Nanobody mutations at a helical face of ClpS

A phenylalanine, lying among acidic residues on a helical face, marked the binding site on the target, the Clp protease adaptor ClpS from an Acidobacteriota bacterium. All structures and binding outcomes described here were computed, and none was measured in an experiment.

Target sequence: MTQTITRKEREDRSLEEKAPLFNVVLLNDDDHSYDYVIEMLQKIFCFSWQQAYDHAVEVDFTGRTILITCGLEEAQFARDQVHSYGVDHRIPHCRGSMSAIIEPAEPSAS

Starting nanobody sequence: QVQLVETGGGLVQPGGSLRLSCTASGFTFSDKIMTWYRQAPGKQRELVAVISPDGDRTNYTDSVRGRFTISRDNTKNMVYLQMNSLKPEDTAVYYCNVLKIDSWGQGTQVTVSS

In silico complex, binder last:
Amino acid sequence: MTQTITRKEREDRSLEEKAPLFNVVLLNDDDHSYDYVIEMLQKIFCFSWQQAYDHAVEVDFTGRTILITCGLEEAQFARDQVHSYGVDHRIPHCRGSMSAIIEPAEPSAS
Amino acid sequence: QVQLVETGGGLVQPGGSLRLSCTASGFTFSDKIMTWYRQAPGKQRELVAVISPDGDRTNYTDSVRGRFTISRDNTKNMVYLQMNSLKPEDTAVYYCNVLKIDSWGQGTQVTVSS
């Protein structure tokens, strides 16, 4: 017997707890290299190299990338880690960390 | 509903060239970052090249930089990968995709063998 669970039904089950979710969003700037972004994302979020690279491309090409979706306290902690990671020593004019923001997550529209 | 069809693979000798094509449908192609990935036997799928929606920005994994060129034609909903100076380590199944989307076509086999 093949169980068929629709994408919408699966996502609705994930939201049964009714807890609000938030996106942690990395914002682009010209003061940080690809190597910096990849290293930072691997360290803070435990991403594979490929996951970190995909995020670096997206933020570079579109201006933003959603890193994780989680509860508010975890999101605040993650944003704070991004803000405290430090300068990119490869870039002489770099003055500090990259910026991240927190935004309410939309329920998945599938 | 995303549909991606890769073509153009084949068997070539080291140093040869191939041009891969990807026909895309089921989404608004012109506003998406398009990608080429590859997967060699026993290895994880890896990103090879990416191209911005307007085609003005590109990036490549280090092992192909200078040898591969990604391009797109938004009027035909097509993405291309020009592969020059091919090496045996480029042997893989190649897939096109939208960045970060988990909907894959069949891919096209590229085999570089002396």
């Amino acid at each position: 017997m093949t169980q068929t669970i629709t994408r919408k039904e699966r996502e609705d089950r994930s939201l049964e707890e009714k807890a609000p979710l938030f996106n942690v969003v990395l914002l682009n700037d010209d003061d940080h290299s690809y190597d910096y972004v990849i290293e930072m994302l691997q360290k803070i979020f435990c991403f594979s190299w490929q996951q970190a690279y995909d995020h670096a491309v997206e933020v570079d090409f579109t201006g933003r990338t959603i890193l994780i979706t989680c509860g508010l306290e975890e999101a605040q902690f993650a944003r704070d880690q991004v803000h405290s990671y430090g300068v990119d020593h490869r870039i002489p004019h770099c003055r500090g960390s990259m910026s991240a923001i927190i935004e309410p997550a939309e329920p998945s529209a599938s | 509903q995303v549909q991606l069809v890769e073509t153009g693979g084949g068997l070539v000798q080291p140093g040869g060239s191939l041009r891969l094509s990807c026909t895309a449908s089921g989404f608004t192609f012109s506003d998406k970052i398009m990608t080429w990935y590859r997967q060699a036997p026993g290895k994880q799928r890896e990103l090879v090249a990416v191209i911005s929606p307007d085609g003005d920005r590109t990036n490549y994994t280090d092992s192909v930089r200078g040898r591969f060129t990604i391009s797109r034609d938004n009027t035909k909903n097509m993405v291309y990968l020009q592969m020059n100076s091919l090496k045996p380590e480029d042997t893989a199944v190649y897939y096109c995709n939208v960045l970060k989307i988990d909907s894959w076509g069949q891919g096209t086999q590229v085999t570089v063998s002396s």

Residues are numbered sequentially along each chain, without an antibody numbering scheme. In the starting model, binder Ile33 in CDR1 and Val50, Ser52 and Arg57 in CDR2 surrounded that phenylalanine, target Phe61. CDR3 lay against target Asp54 and Glu58, and framework Leu47 met target Gln50 and Tyr53. Each round mutated the working design, the best nanobody up to that point, and was judged against it.

Round 1. The mutation p.Arg57Tyr replaced a CDR2 arginine that formed a salt bridge with target Asp60, hydrogen-bonded to its backbone and lay against Phe61. Predicted affinity fell, and the mutation was dropped. The variant could not be placed reliably on the target, perhaps because tyrosine lacks the charge to pair with the aspartate.

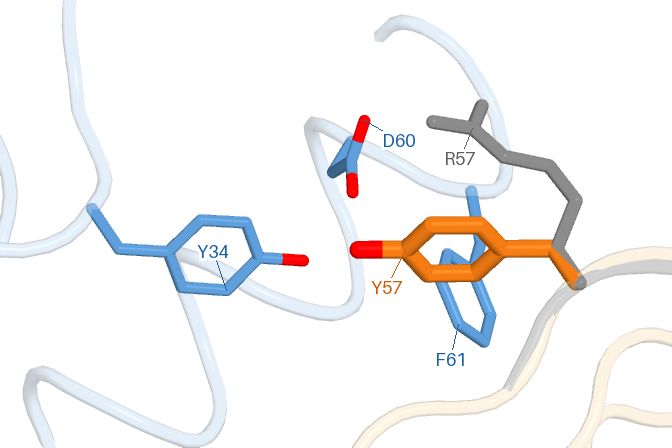
The p.Arg57Tyr variant overlaid on the earlier pose near target Tyr34, Asp60 and Phe61, with the old side chain gray, the new one orange and target residues blue. Here and below, any dashes link polar atoms that lie close in one sampled model; the text counts only contacts that most of the models share.

Round 2. In CDR3, p.Leu99Val shortened a side chain that touched target Asp54 and Glu58. This was predicted to boost binding and was carried forward. In a shifted pose, the valine met target Asp54 and Val57, while binder Asn59 gained a hydrogen bond to target Asp60. The more compact side chain probably let the loop settle differently against the helix.

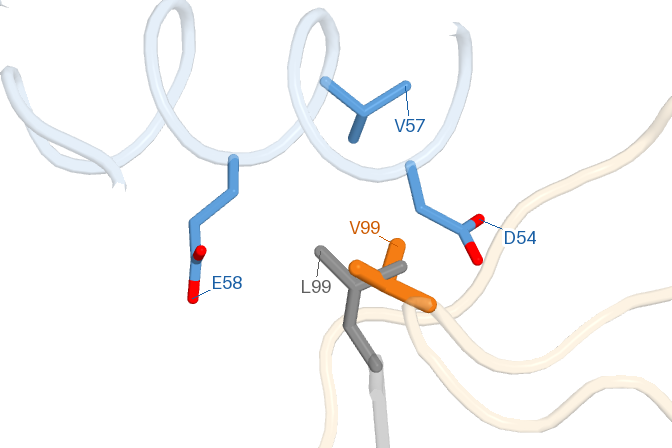
Binder p.Leu99Val with target Asp54, Val57 and Glu58.

Round 3. Binder Val50, which contacted target Val57 and Phe61, gained one carbon through p.Val50Ile. A large predicted loss followed, so valine stayed. No dependable pose emerged to explain it, although the extra bulk may have been hard to accommodate in this particular background.

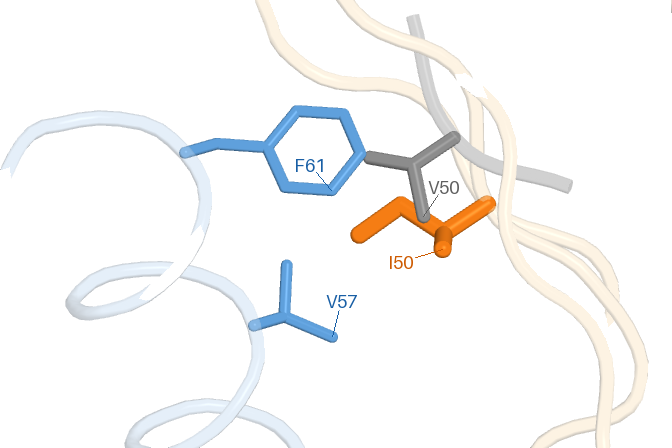
Binder p.Val50Ile with target Val57 and Phe61.

Round 4. Two mutations were combined, p.Asn59Gln and p.Lys100Leu. The CDR2 asparagine had hydrogen-bonded to target Asp60, while the CDR3 lysine had lain against target Glu58 in a salt bridge and made a backbone hydrogen bond to Asp54. Predicted affinity rose, and both entered the working design. The pose shifted, with Gln59 now against target Phe61 and Leu100 covering target Asp54, His55 and Glu58 while retaining the backbone bond. Binder Ile33 reached target Glu58 and framework Tyr37 hydrogen-bonded to target Gln50, but binder Val50 and Val99 both left target Val57. Broader packing may have outweighed the lost polar interactions, though neither mutation could be credited alone.

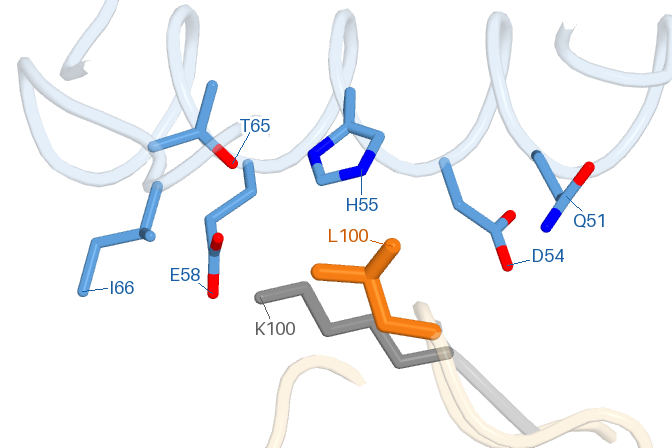
Binder p.Lys100Leu with target Asp54, His55, Glu58 and neighboring residues.

Round 5. The mutation p.Leu100Ile substituted an isomer for the leucine spanning target Asp54, His55 and Glu58. It was predicted to be deleterious and was discarded. Isoleucine touched the same residues but lost the backbone hydrogen bond to Asp54, suggesting that branching close to the main chain disturbed the loop.

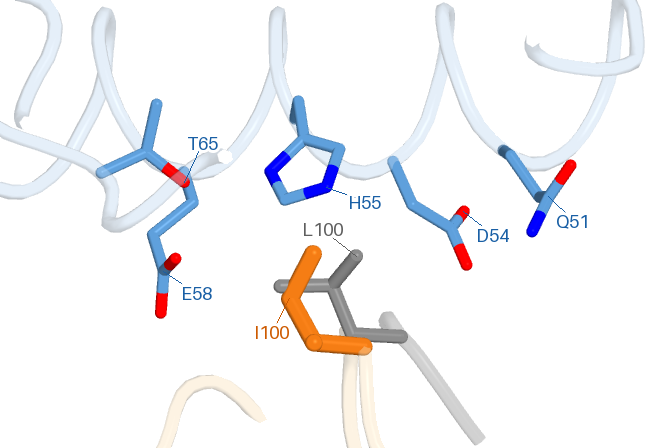
Binder p.Leu100Ile with target Asp54, His55, Glu58 and neighboring residues.

Round 6. The pair p.Gln59Ile and p.Val99Asn altered residues resting on target Phe61 and Asp54, respectively. Together they were predicted to diminish binding, and neither was kept. Ile59 added contact with target Val57, Asn99 hydrogen-bonded to the backbone of target Asp54, and binder Ile33 reached target Thr62. However, binder Leu100 lost its backbone bond to Asp54, which may have outweighed these additions; the two mutations' effects could not be separated.

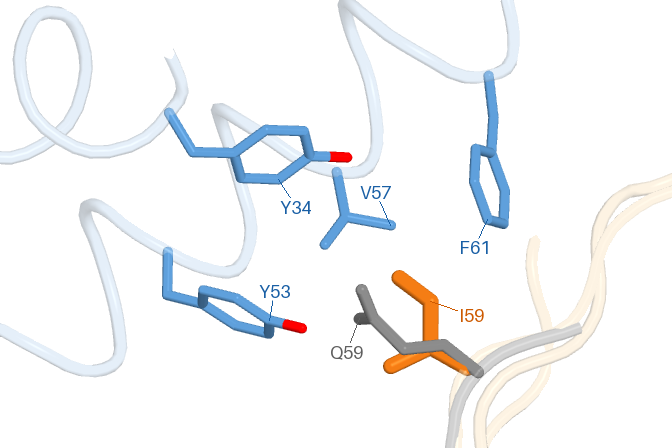
Binder p.Gln59Ile near target Tyr34, Tyr53, Val57 and Phe61, with the old binder overlaid on the new pose.

Round 7. The mutation p.Val50Ile was tried again, now that the valine touched only target Phe61. The result was a predicted gain, and it was adopted. Isoleucine bridged target Val57 and Phe61, although binder Leu47 lost contact with target Tyr53. The shift in round 4 had apparently opened a gap that the extra carbon could fill, which would explain the contrast with round 3.

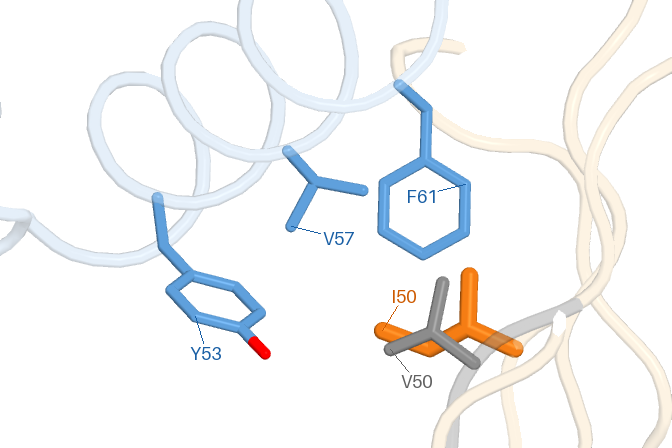
Binder p.Val50Ile with target Tyr53, Val57 and Phe61.

Round 8. With p.Val99Ala, the CDR3 residue against target Asp54 was trimmed to a methyl group. Predicted affinity fell sharply, and the working design was unchanged. Alanine still touched Asp54, so the contacts did not explain the loss; valine may have filled the space or supported the loop better.

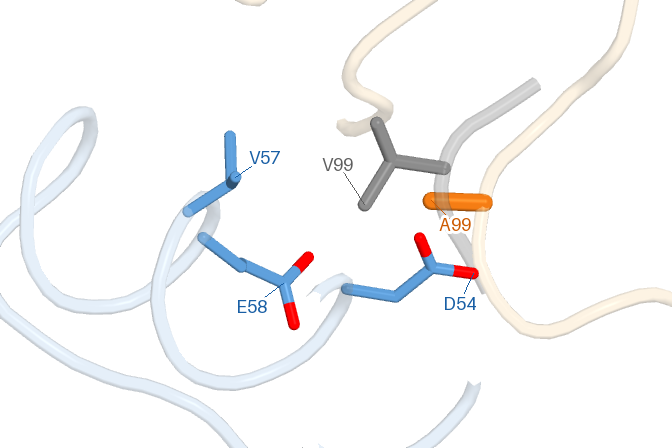
Binder p.Val99Ala with target Asp54, Val57 and Glu58.

Round 9. In CDR1, p.Ile33Thr replaced a side chain lying against target Val57, Glu58, Phe61 and Thr62. This was predicted to diminish binding greatly and was rejected. Threonine only grazed Val57, Phe61 and Thr62, and was probably too short and polar to cover this largely hydrophobic patch.

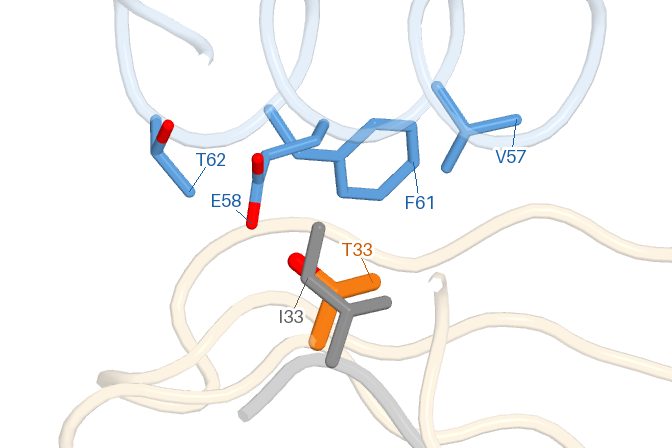
Binder p.Ile33Thr with target Val57, Glu58, Phe61 and Thr62.

Round 10. The mutation p.Ile50Leu moved the branch point of the side chain bridging target Val57 and Phe61. It produced a predicted loss, and isoleucine was retained. Leucine contacted only Val57, suggesting that shape mattered here as well as hydrophobicity.

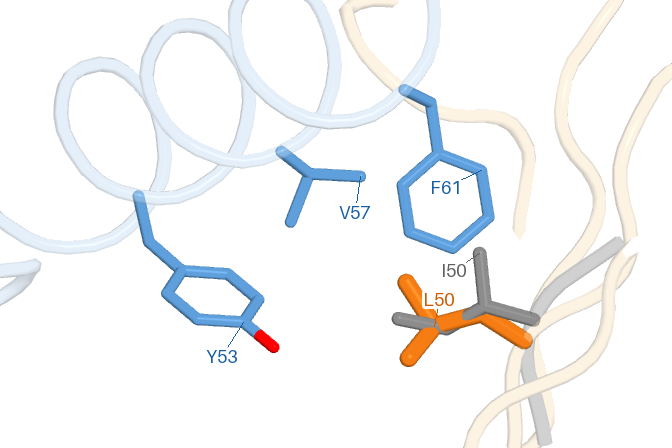
Binder p.Ile50Leu with target Tyr53, Val57 and Phe61.

Round 11. Binder Arg57, still paired with target Asp60 and lying against Phe61, was changed by p.Arg57Ile. The mutation was predicted to be strongly deleterious and was set aside. The complex had no trustworthy pose, plausibly because an aliphatic side chain can supply neither the salt bridge nor the hydrogen bond.

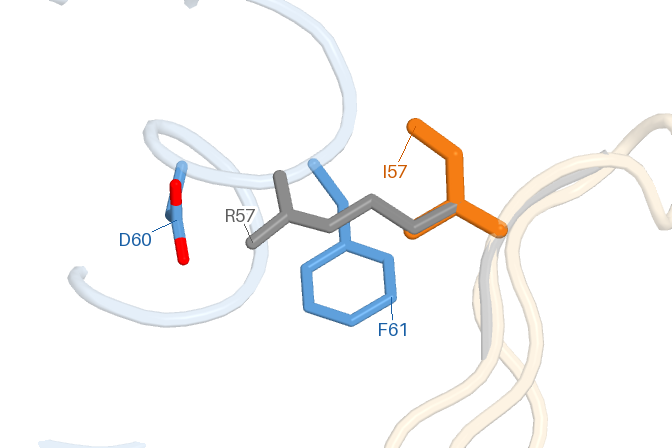
The p.Arg57Ile variant overlaid on the earlier pose near target Asp60 and Phe61.

Round 12. Two lysines were introduced, by p.Arg57Lys and p.Leu100Lys. The arginine had engaged target Asp60 and Phe61, and the leucine target Asp54, His55 and Glu58. Predicted affinity dropped steeply, and both were abandoned. Lys57 reproduced the arginine's interactions, while Lys100 formed a salt bridge with target Glu58 but lost the backbone bond to Asp54. The pose shifted, and binder Tyr37 lost its bond to target Gln50. Charge pairing seemed insufficient to preserve the fit, though the loss could not be assigned to either lysine.

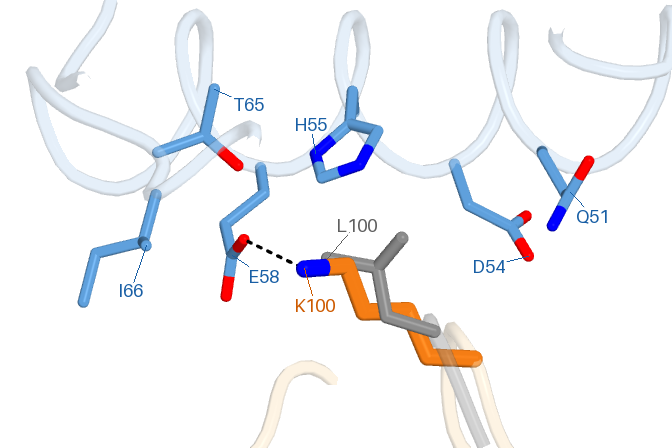
Binder p.Leu100Lys with target Asp54, His55, Glu58 and neighboring residues.

Round 13. In CDR2, p.Ile50Leu was combined with p.Pro53Glu. The isoleucine had touched target Val57 and Phe61, whereas the proline had no persistent target contact. The pair was predicted to diminish binding and was not retained. Leu50 reached both Val57 and Phe61 this time, and Glu53 merely brushed target Thr62. These contacts did not explain the result, but leucine alone had already given a predicted loss, so the glutamate need not have been responsible.

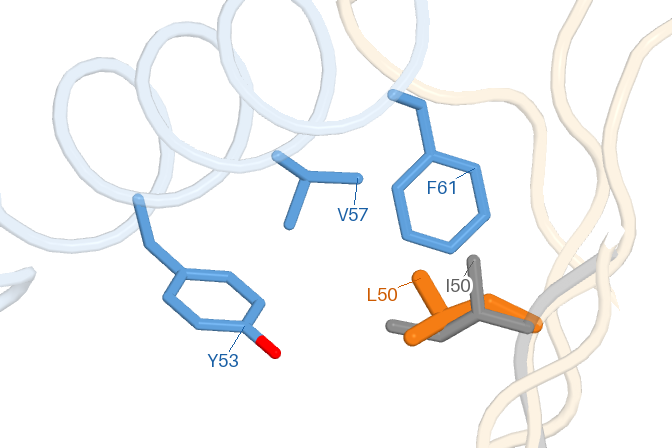
Binder p.Ile50Leu with target Tyr53, Val57 and Phe61.

Round 14. The mutation p.Pro53Ser changed the same proline, which made no lasting contact with the target. It was predicted to be beneficial and joined the working design. Serine made no lasting contact either, so any effect was probably indirect, perhaps through a less constrained CDR2 backbone.

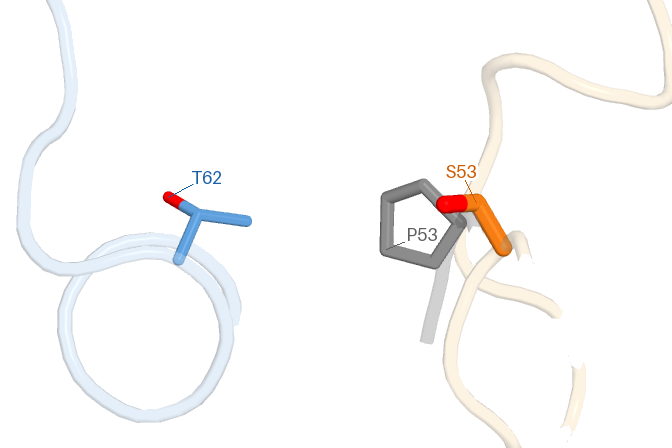
Binder p.Pro53Ser near target Thr62.

Round 15. The reversion p.Ile50Val shortened the side chain spanning target Val57 and Phe61. Predicted affinity fell, so isoleucine stayed. Valine reached only Phe61, consistent with reopening the gap inferred in round 7.

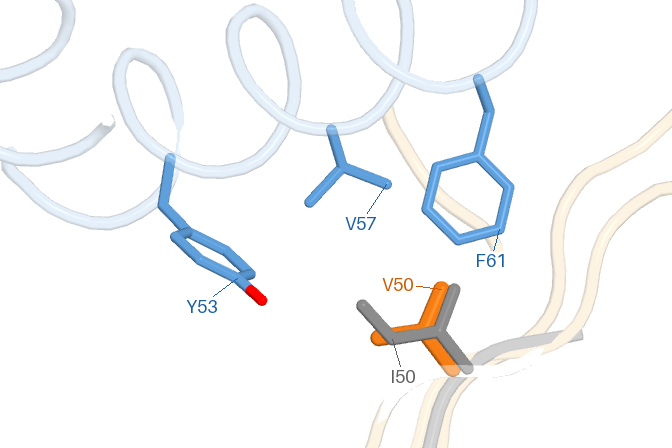
Binder p.Ile50Val with target Tyr53, Val57 and Phe61.

Round 16. With p.Val99Tyr, an aromatic ring replaced the valine against target Asp54. A large predicted loss ruled it out. The variant's placement was uncertain, and the ring was probably too bulky for a position where valine had already outperformed leucine.

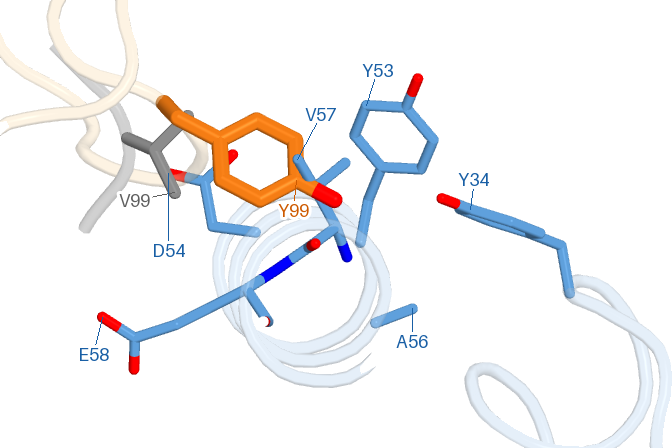
The p.Val99Tyr variant overlaid on the earlier pose near target Tyr53, Asp54, Val57 and Glu58.

Round 17. The mutation p.Arg57Gln put a neutral amide in place of the arginine engaging target Asp60 and Phe61. It was predicted to diminish binding markedly and was dropped. Glutamine kept the Phe61 contact but neither interaction with Asp60, and binder Ile33 lost target Val57. As with tyrosine and isoleucine, the missing link to Asp60 was the likely cause.

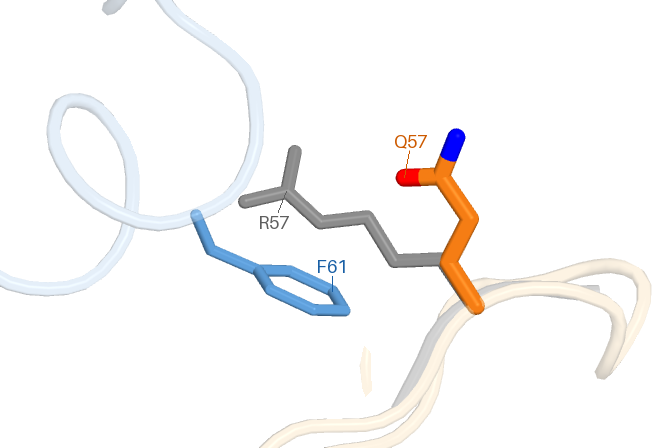
Binder p.Arg57Gln near target Phe61, with the old binder overlaid on the new pose.

Round 18. The mutations p.Ile50Val and p.Leu100Lys restored two starting residues, replacing the isoleucine on target Val57 and Phe61 and the leucine on target Asp54, His55 and Glu58. Predicted affinity fell substantially, and neither was kept. Val50 retained both contacts, while Lys100 kept the backbone bond and paired with Glu58 but gave up the leucine's packing. New contacts from binder Tyr37, Gln44 and Val99 to target Tyr53, Trp49 and Val57, respectively, did not compensate. Since valine alone had cost less in round 15, the lysine probably added to the loss.

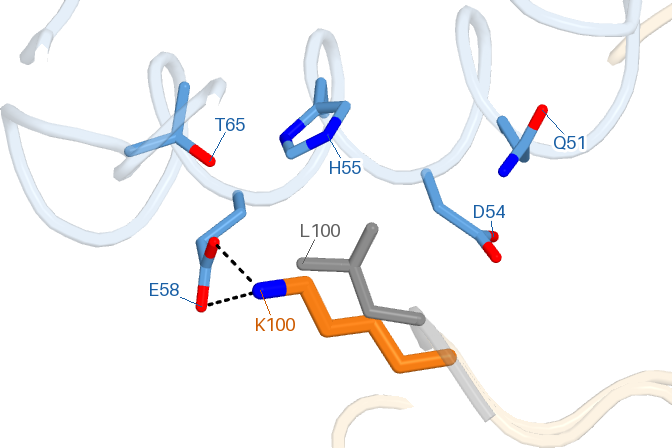
Binder p.Leu100Lys with target Asp54, His55, Glu58 and neighboring residues.

The best design was that of round 14, carrying p.Val50Ile, p.Pro53Ser, p.Asn59Gln, p.Leu99Val and p.Lys100Leu. Its interface was modelled with confidence, and its predicted binding was much stronger than that of the starting nanobody.

Final nanobody sequence: QVQLVETGGGLVQPGGSLRLSCTASGFTFSDKIMTWYRQAPGKQRELVAIISSDGDRTQYTDSVRGRFTISRDNTKNMVYLQMNSLKPEDTAVYYCNVVLIDSWGQGTQVTVSS

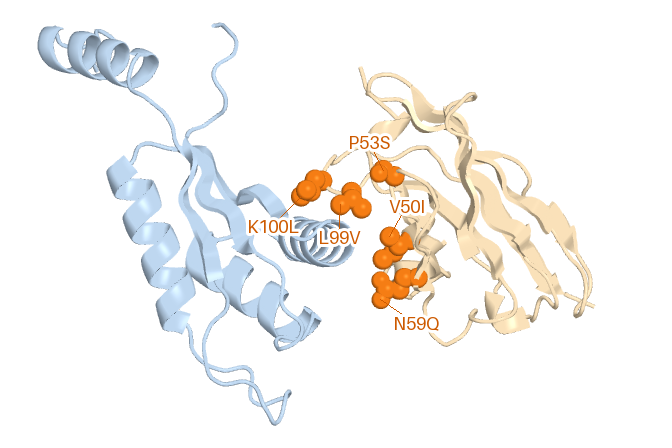
The final complex, with the target pale blue, the binder pale orange and side chains that differ from the start as orange spheres.

The predictions favored a closely fitted hydrophobic cover for target Val57 and Phe61, supplied by binder Ile33 and, once the pose allowed it, Ile50, with Ser52 and Gln59 also against the ring. Target Asp60 was best met by binder Arg57, which provided both a salt bridge and a hydrogen bond to the backbone. In CDR3, the predictions favored a compact valine at 99 against target Asp54, and a leucine at 100 lying across target Asp54, His55 and Glu58 with its backbone hydrogen bond intact. Framework Tyr37 and Leu47 completed the interface at target Gln50 and Tyr53, and serine was preferred to proline at binder position 53 without steady contact. The predictions disfavored uncharged residues at binder position 57, a small polar residue at 33, leucine at 50, very small or bulky residues at 99, and isoleucine at 100. Both combinations that returned lysine to position 100 were also disfavored, suggesting that this acidic stretch of the target rewarded close packing more than another salt bridge.